An arginine on a helix of glutathione transferase from Mesorhabditis belari is the landmark of this binding site, which also offers aromatic side chains and several loops. The binder is a nanobody.

The target sequence is: MPNYKFTYFAVRGKGEFIRQLFALAEVEFEDDRFSLGPSGRASTLDRAKWGELKKTTHFGQLPVLKFDGKQLAQANAIAKFLGAEFGFNGSNAYEAALIDSIGIAYDDLFKACRPFYLSWHGVSEESMDDAYKTSVEPGRDKFFPAISKFLGNSKSGFIVGEKISWIDLLVADHCETFIRYNAHYLDKYPEVKAHMEKVHSIPAIKKWIQTRPDTEI

The starting nanobody is: QVQLQESGGGLVQPGGSLRLSCAASGGIISHSIMSWVRQAPGEGREWVSSIIVLKGETFYADSVKGRFTIARDNVKNTLYLLMDSLKSDDTAVYYCAKHDVIMFRSVTDHWGQGTQVTVSS

Here is the predicted structure of the unmutated complex.
Amino acid sequence: MPNYKFTYFAVRGKGEFIRQLFALAEVEFEDDRFSLGPSGRASTLDRAKWGELKKTTHFGQLPVLKFDGKQLAQANAIAKFLGAEFGFNGSNAYEAALIDSIGIAYDDLFKACRPFYLSWHGVSEESMDDAYKTSVEPGRDKFFPAISKFLGNSKSGFIVGEKISWIDLLVADHCETFIRYNAHYLDKYPEVKAHMEKVHSIPAIKKWIQTRPDTEI
Amino acid sequence: QVQLQESGGGLVQPGGSLRLSCAASGGIISHSIMSWVRQAPGEGREWVSSIIVLKGETFYADSVKGRFTIARDNVKNTLYLLMDSLKSDDTAVYYCAKHDVIMFRSVTDHWGQGTQVTVSS
Repeated sequence: MPNYKFTYFAVRGKGEFIRQLFALAEVEFEDDRFSLGPSGRASTLDRAKWGELKKTTHFGQLPVLKFDGKQLAQANAIAKFLGAEFGFNGSNAYEAALIDSIGIAYDDLFKACRPFYLSWHGVSEESMDDAYKTSVEPGRDKFFPAISKFLGNSKSGFIVGEKISWIDLLVADHCETFIRYNAHYLDKYPEVKAHMEKVHSIPAIKKWIQTRPDTEI
Repeated sequence: QVQLQESGGGLVQPGGSLRLSCAASGGIISHSIMSWVRQAPGEGREWVSSIIVLKGETFYADSVKGRFTIARDNVKNTLYLLMDSLKSDDTAVYYCAKHDVIMFRSVTDHWGQGTQVTVSS
């Protein structure tokens, strides 16, 4: 096994599901969390240290994965690569492509949540409650009907195929974040709530969640 | 694109004070995180202070806490750094920066040209 180093901000964001992929696979890795400073938000990010780290990355962004003198950037690409290496990227080319397509659709939801994330950082006049109602809920309601259909047709309880994949980790982590904010986030999607509970009850994932640093997002 | 212009640097004795200004043009700073960052000769850049401009919440590096004050004037679209009790190791070029958060993937930065502060006995 390569010595993996995974670098992301000290939040769950778009990095936590990759950390959980390592935990699920029971593969050791260096969990390199770039500090946001005392606020836990961009306001106390060390701009000088960030400036230096950014220069070392392919696209000036996190997350990045380093292994065997190589770098891989972009969260979904990292997840696909590790998922294929660890056996959590579907059982055939169609399932792998379907997992990719859902990851791309999730990125639309992640972008739709931008006003909420800006409010969390304190750089928007909109309150977090208003951004949740005006941006997060409509985004949820565009994405999760399709996920409910996948789960409704699933015999395994996972979104694609007979075995857990990195897309299950991504969706479950997203749901945890927004249930922490509003306990009713998934009331319209009971299959999605059941899926999150199933994924987070997996022993390796449960152990990871119990031992990880606690963050709001 | 916003343009940032620092001013107010100079030569000062230890224990002295300076007020740095950062005038912004070509965009407003009210919805940004703004920072002061310094670079001493032959060294890397060091974060000094930040402000969430909209809310007025301020943050300081331990090395300057209690001595420096970051402030803004939204009418003039200007950021300030009030530096008191200056020490020789505060000698640096001071940069103003505007930061935009990109969805937990990056922070993009817009930097000024810098202003020299020299603290010399």

Nothing here is measured: the structures are predicted, and each outcome comes from comparing computed interfaces. Numbering runs sequentially along each chain, not by an antibody scheme. Mutations are always in the binder, and the starting design is the first running best.

Does H31->F + M103->G undermine binding, when H31 in CDR1 rests against target E125 and M103 in CDR3 against target F110, K111, R114 and Y117? Yes, it is predicted to, and the variant has no reliable pose. Losing the long methionine side chain is a plausible cause, though the two mutations cannot be judged separately.

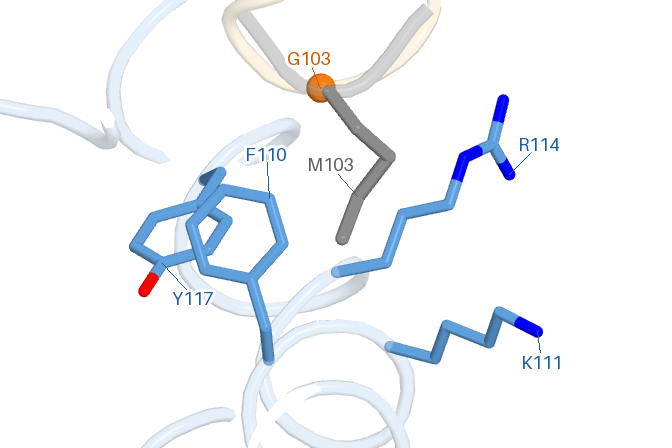
M103->G is shown with the old side chain in gray, the new residue in orange, and target F110, K111, R114 and Y117 in blue. In every panel, a dashed line is a polar contact in that particular model; only those that persist from model to model count as bonds in the text.

Is F59->Q + S106->N + V107->M an upgrade? F59 in CDR2 touches target S39, S43 and T44. In CDR3, S106 hydrogen-bonds to the backbone of target G60, and V107 lies against target L45 and W50. No, it is a predicted downgrade. The binder's placement becomes uncertain, so no contact identifies the mutation responsible.

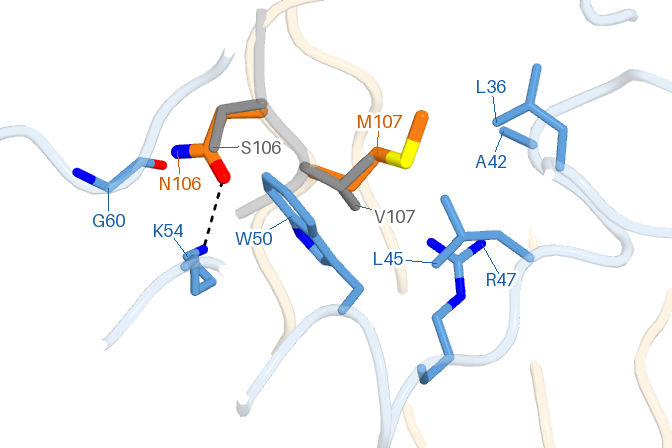
V107->M and S106->N appear with target L45, W50, K54 and G60.

Would H99->W + F104->Y disrupt binding? Both sit in CDR3, where H99 hydrogen-bonds to the landmark arginine, target R47, and F104 nestles among target F110, Y117, W120 and I217. Yes, modelled binding suffers, and no dependable pose emerges. Both side chains grow, so crowding is one possible explanation.

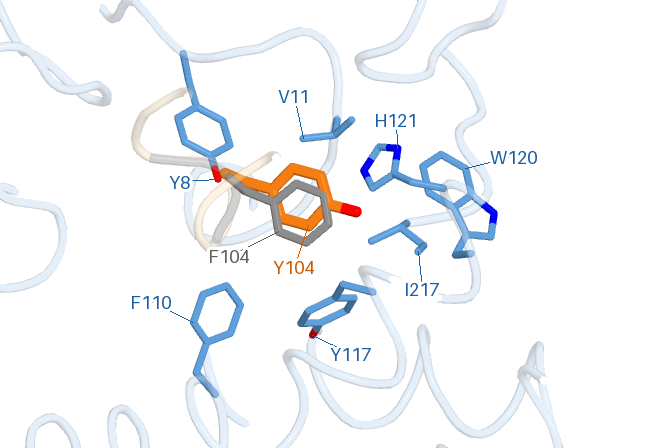
F104->Y is drawn among target Y8, F110, Y117, W120 and I217.

Suppose H99->L + V107->F replaces the histidine on target R47 and the valine on target L45 and W50. Would that be an upgrade? Yes, a large predicted one, and this variant becomes the running best. L99 gives up the hydrogen bond but lies against target L45 and R47. F107 keeps the valine's contacts, including backbone hydrogen bonds to target W50 and K54, and also reaches F9, L36 and A42. Binder S35 gains a hydrogen bond to target R47. Together, the mutations probably fill this largely hydrophobic patch more completely.

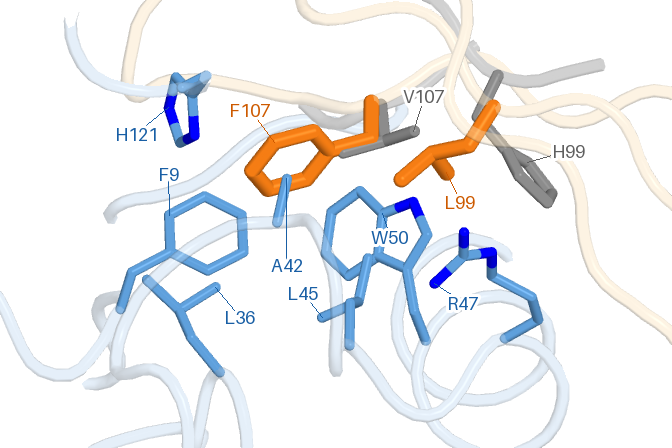
V107->F and H99->L are shown with target F9, L36, A42, L45, R47 and W50.

Does F107->D, removing that ring from target F9, L36, A42, L45 and W50, reduce affinity? Yes, predicted affinity falls. The aspartate only grazes target K54, and binder L99 loses touch with target L45. A short, charged side chain is probably a poor match for this greasy surface.

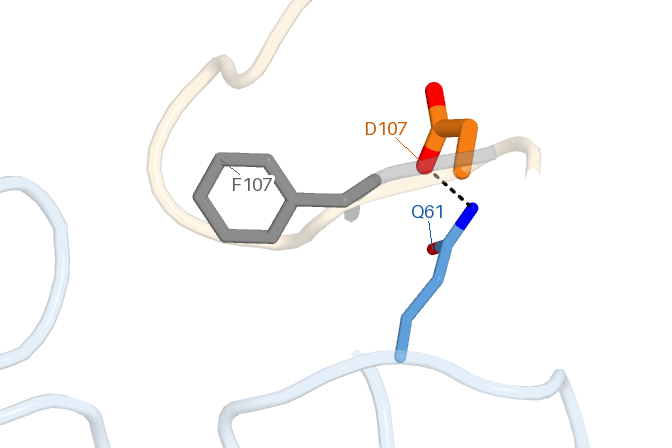
F107->D is shown near target Q61, with the old binder laid onto the new pose.

Is L54->Y, at a CDR2 leucine leaning on target S124 and E125, likely to strengthen binding? No, it is expected to weaken it. The tyrosine keeps both neighbours and hydrogen-bonds to the S124 backbone, but binder K55 loses target G122 and binder W111 loses target R47. The larger ring may shift the binder at a cost that the new bond does not repay.

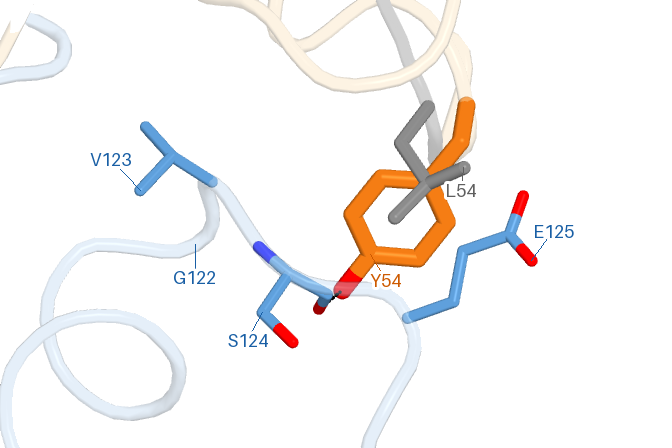
L54->Y sits beside target G122, V123, S124 and E125.

Does S106->E undermine the running best, whose serine bonds to the backbone of target G60 and touches Q61? No, it keeps pace in the prediction, and the serine stays. The glutamate hydrogen-bonds to Q61 instead, apparently an even trade of polar contacts.

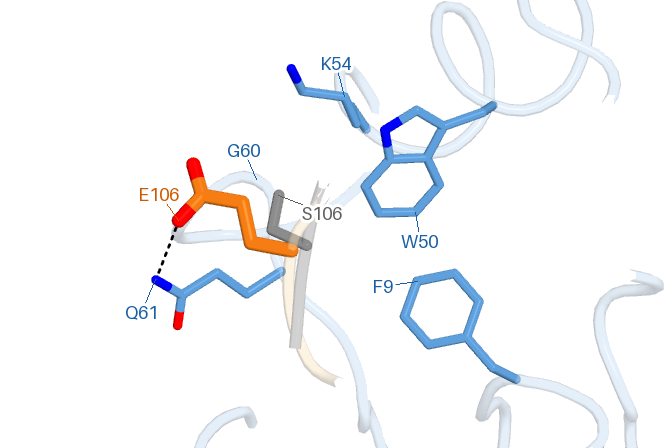
S106->E appears with target K54, G60 and Q61.

Is I28->T + I52->N + F104->V an upgrade? I28 in CDR1 has no lasting contact, I52 in CDR2 touches target S43 and G122, and F104 meets target V11, F110, Y117, W120 and I217 while its backbone bonds to Y8. Yes, it is a predicted upgrade, and all three mutations enter the running best. N52 hydrogen-bonds to target S43 and the G122 backbone, V104 retains Y117 and I217, and T28 stays clear of the target. Asparagine may suit those polar partners better than isoleucine, but its share of the gain is not isolated.

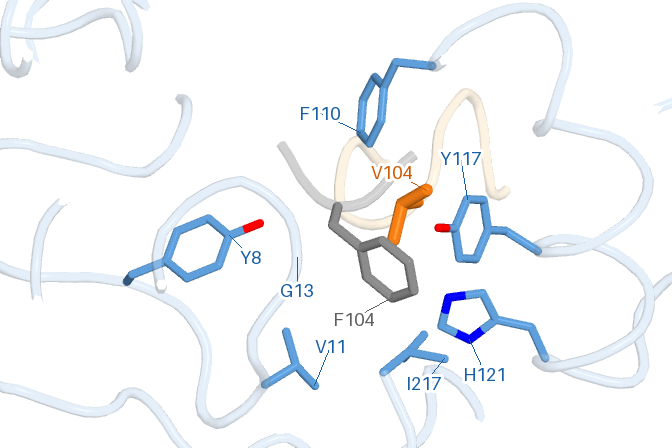
F104->V is drawn with target Y8, V11, F110, Y117 and I217.

Would L54->Q + L99->V + I102->F disrupt binding? L54 lies along target V123, S124 and E125, L99 touches target L45 and R47, and the backbone of I102 bonds to target R114. Yes, computed binding is severely disrupted, with no trustworthy pose. Lost leucine packing or added bulk in CDR3 could each contribute.

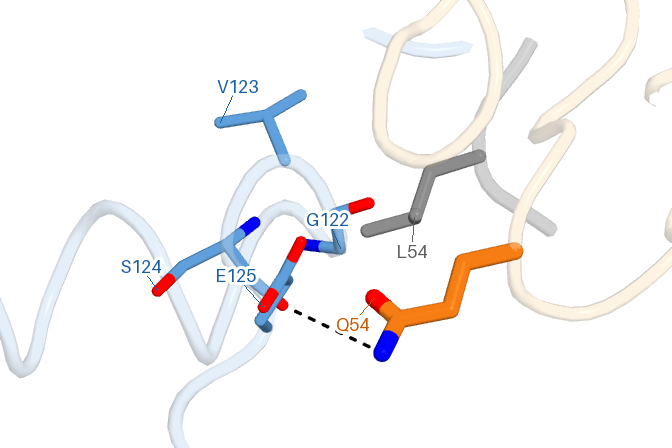
L54->Q is shown by target G122, V123, S124 and E125.

Suppose V101->F + M103->F + R105->Y goes into CDR3. Would that improve on V101 against target L118, H121 and V123, M103 against F110, K111 and R114, and R105 against Y8? No, the prediction is more of a wash, and the running best stands. F101 adds target A42, F103 loses R114, and Y105 trades Y8 for F9, V11, H121 and I217. The rings seem to fit, though gains and losses may cancel.

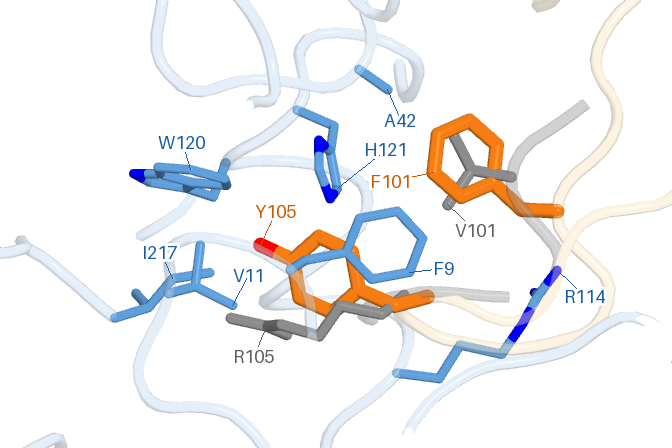
R105->Y and V101->F appear with target F9, V11, A42, H121 and I217.

Does S35->R + E57->V + R105->G reduce affinity, given that S35 only brushes target R47, E57 hardly reaches target S43, and R105 rests on target Y8? Yes, predicted affinity drops sharply, and the pose is unresolved. An arginine beside target R47 could be repelled, and glycine could loosen CDR3, but neither idea is tested alone.

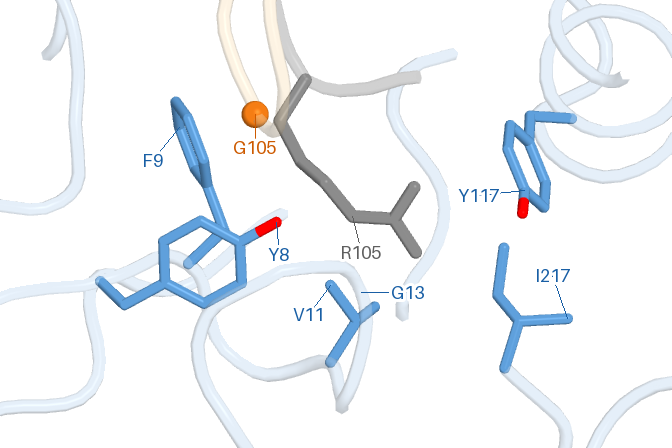
R105->G is drawn with target Y8, F9, V11 and Y117.

Is S35->Q + L54->K + V104->K likely to strengthen binding? S35 skims target R47, L54 follows the target loop from V123 to E125, and V104 touches target Y117 and I217. No, binding is predicted to be far weaker, with no credible placement. Putting lysine's charge among the hydrophobic neighbours of binder position 104 is one possible cost.

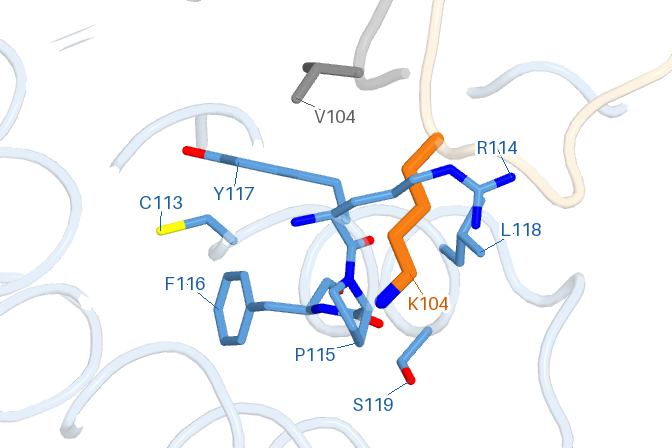
V104->K is shown near target R114, Y117 and L118, with the variant laid onto the earlier design's pose.

Does R105->D, reversing the charge of the residue against target Y8, undermine the running best? No, it improves predicted binding greatly, and this variant becomes the running best. D105 hydrogen-bonds to target Y8 and lies against Y8 and F9, while binder H31 gains a hydrogen bond to target E125. The short carboxylate probably makes a good partner for the tyrosine. Nearby target K14 might also favor an acid, although no salt bridge appears there.

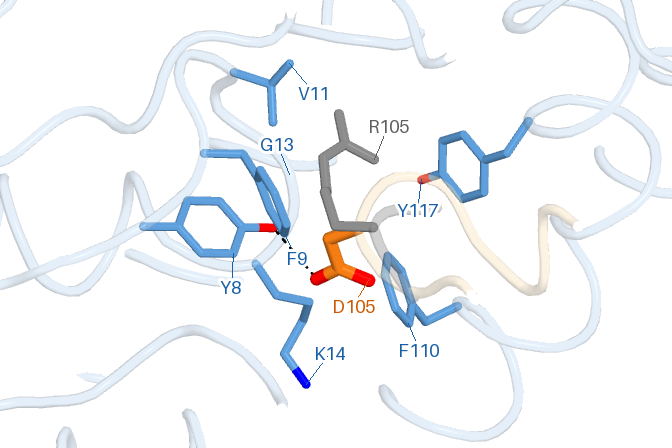
R105->D appears with target Y8, F9, G13 and K14.

Is E57->D, shortening a CDR2 acid that scarcely meets target S43, an upgrade? No, it is computed to be a sideways move and is not carried forward. The aspartate makes no lasting contact, suggesting that this position contributes little.

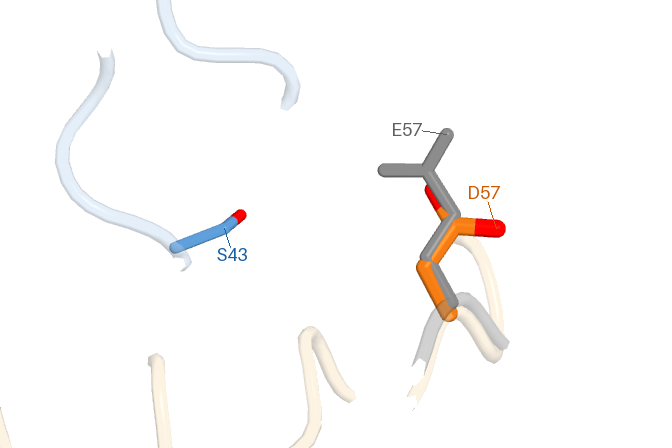
E57->D is shown beside target S43.

Would D109->Y, at the CDR3 aspartate forming a salt bridge with target K54, disrupt binding? Yes, modelled binding weakens. The tyrosine leans on target W50 and K54, but the bridge is gone, and binder H31 lets go of target E125. The charge pair seems to be worth more than the added packing.

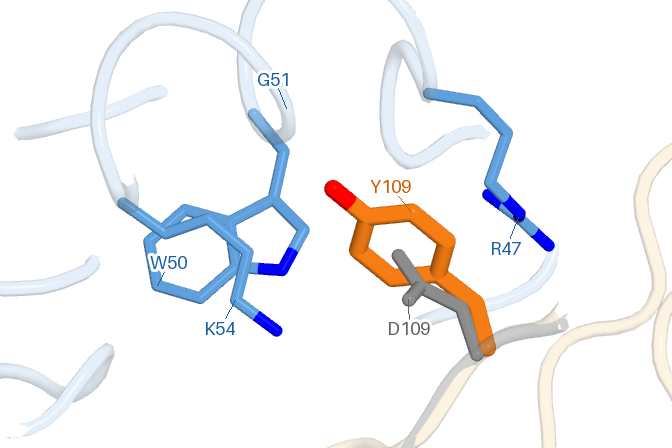
D109->Y is drawn with target R47, W50 and K54.

Suppose S106->G removes a side chain that now only brushes target Q61. Would that be an upgrade? No, predicted binding is about the same, and the serine stays. Glycine has no stable target contact, so there is apparently little to lose here.

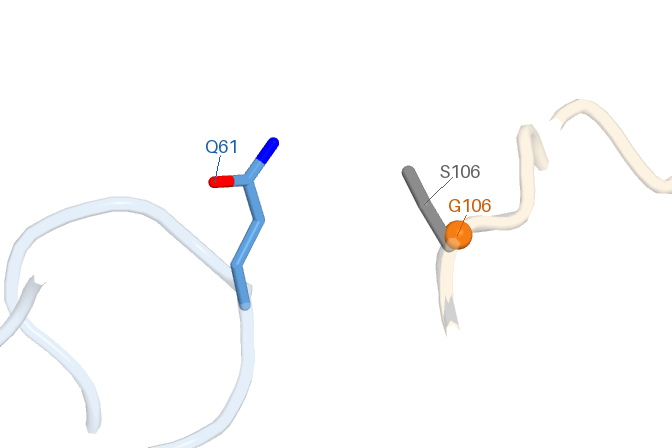
S106->G appears near target Q61.

Does I33->V + F59->Y reduce affinity, with I33 in CDR1 touching target A42, S43 and V123, and F59 covering target S43 and T44? No, computed affinity seems steady, and the running best is unchanged. V33 loses V123 but keeps a backbone hydrogen bond to target R47, and Y59 covers the same residues as before. These conservative mutations probably preserve most of the fit.

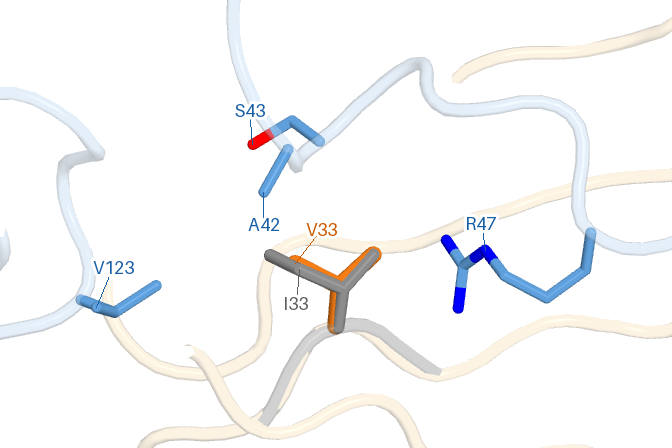
I33->V is shown with target A42, S43, R47 and V123.

Is V104->W + F107->G + D109->L likely to strengthen binding? V104 now touches target F110, Y117 and W120, F107 meets target F9, L45 and H121, and D109 pairs with target K54. No, it is expected to weaken binding greatly. W104 spreads across target Y8, V11, G13, F110, Y117 and I217, but G107 hardly reaches K54, and L109 rests on R47 with no salt bridge. Losing the ring and the acid probably outweighs anything tryptophan adds, consistent with the single mutations at those positions.

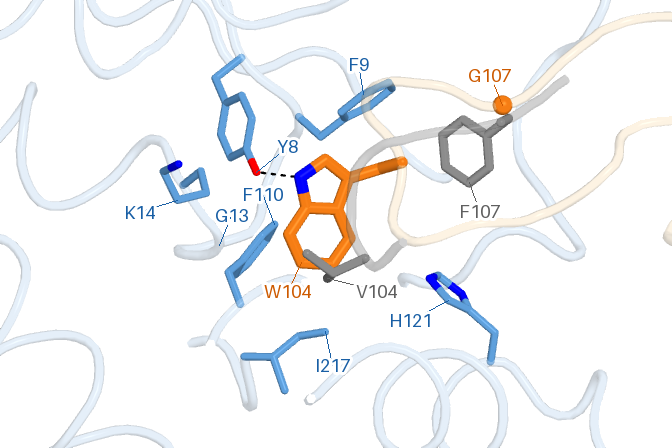
V104->W and F107->G appear with target Y8, F9, F110, H121 and I217, with the old binder laid onto the new pose.

The best design overall carries I28->T + I52->N + H99->L + F104->V + R105->D + V107->F. It is predicted to bind far better than the start, and its interface is modelled with confidence.

Its sequence is: QVQLQESGGGLVQPGGSLRLSCAASGGTISHSIMSWVRQAPGEGREWVSSINVLKGETFYADSVKGRFTIARDNVKNTLYLLMDSLKSDDTAVYYCAKLDVIMVDSFTDHWGQGTQVTVSS

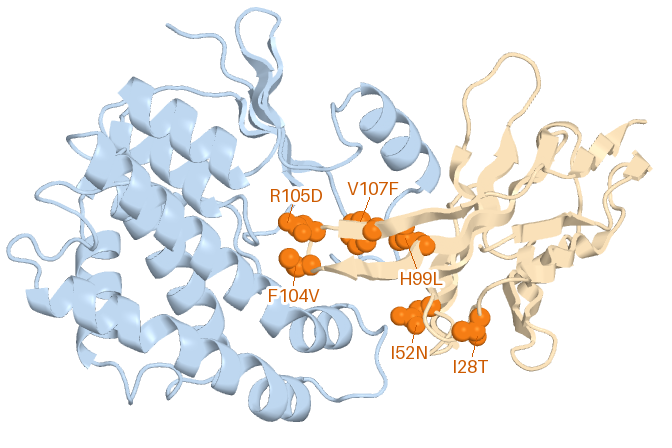
The whole complex shows the target in pale blue and the binder in pale orange, with side chains that differ from the start as orange spheres.

Against this target, the predictions favor a CDR3 that combines hydrophobic packing with well-placed acids. Single mutations give the clearest support to three binder residues: F107 against target F9, L45 and H121, D105 hydrogen-bonded to target Y8, and D109 paired with target K54. Combined mutations support binder L99 against target L45 and R47, N52 bonded to target S43 and G122, and a compact hydrophobic V104 beside target Y117. Binder V101 and M103 cover the target stretch from F110 to V123, while binder H31, I33, L54 and F59 meet the target's loops.

The predictions tolerate some variation at binder positions 57 and 106, and conservative changes at 33 and 59. They disfavor aspartate at 107, loss of the salt bridge at 109, and tyrosine in place of leucine at 54. Glycine at 103, 105 or 107, lysine at 104, and longer side chains at 35 are also best avoided, though these appear only alongside other mutations.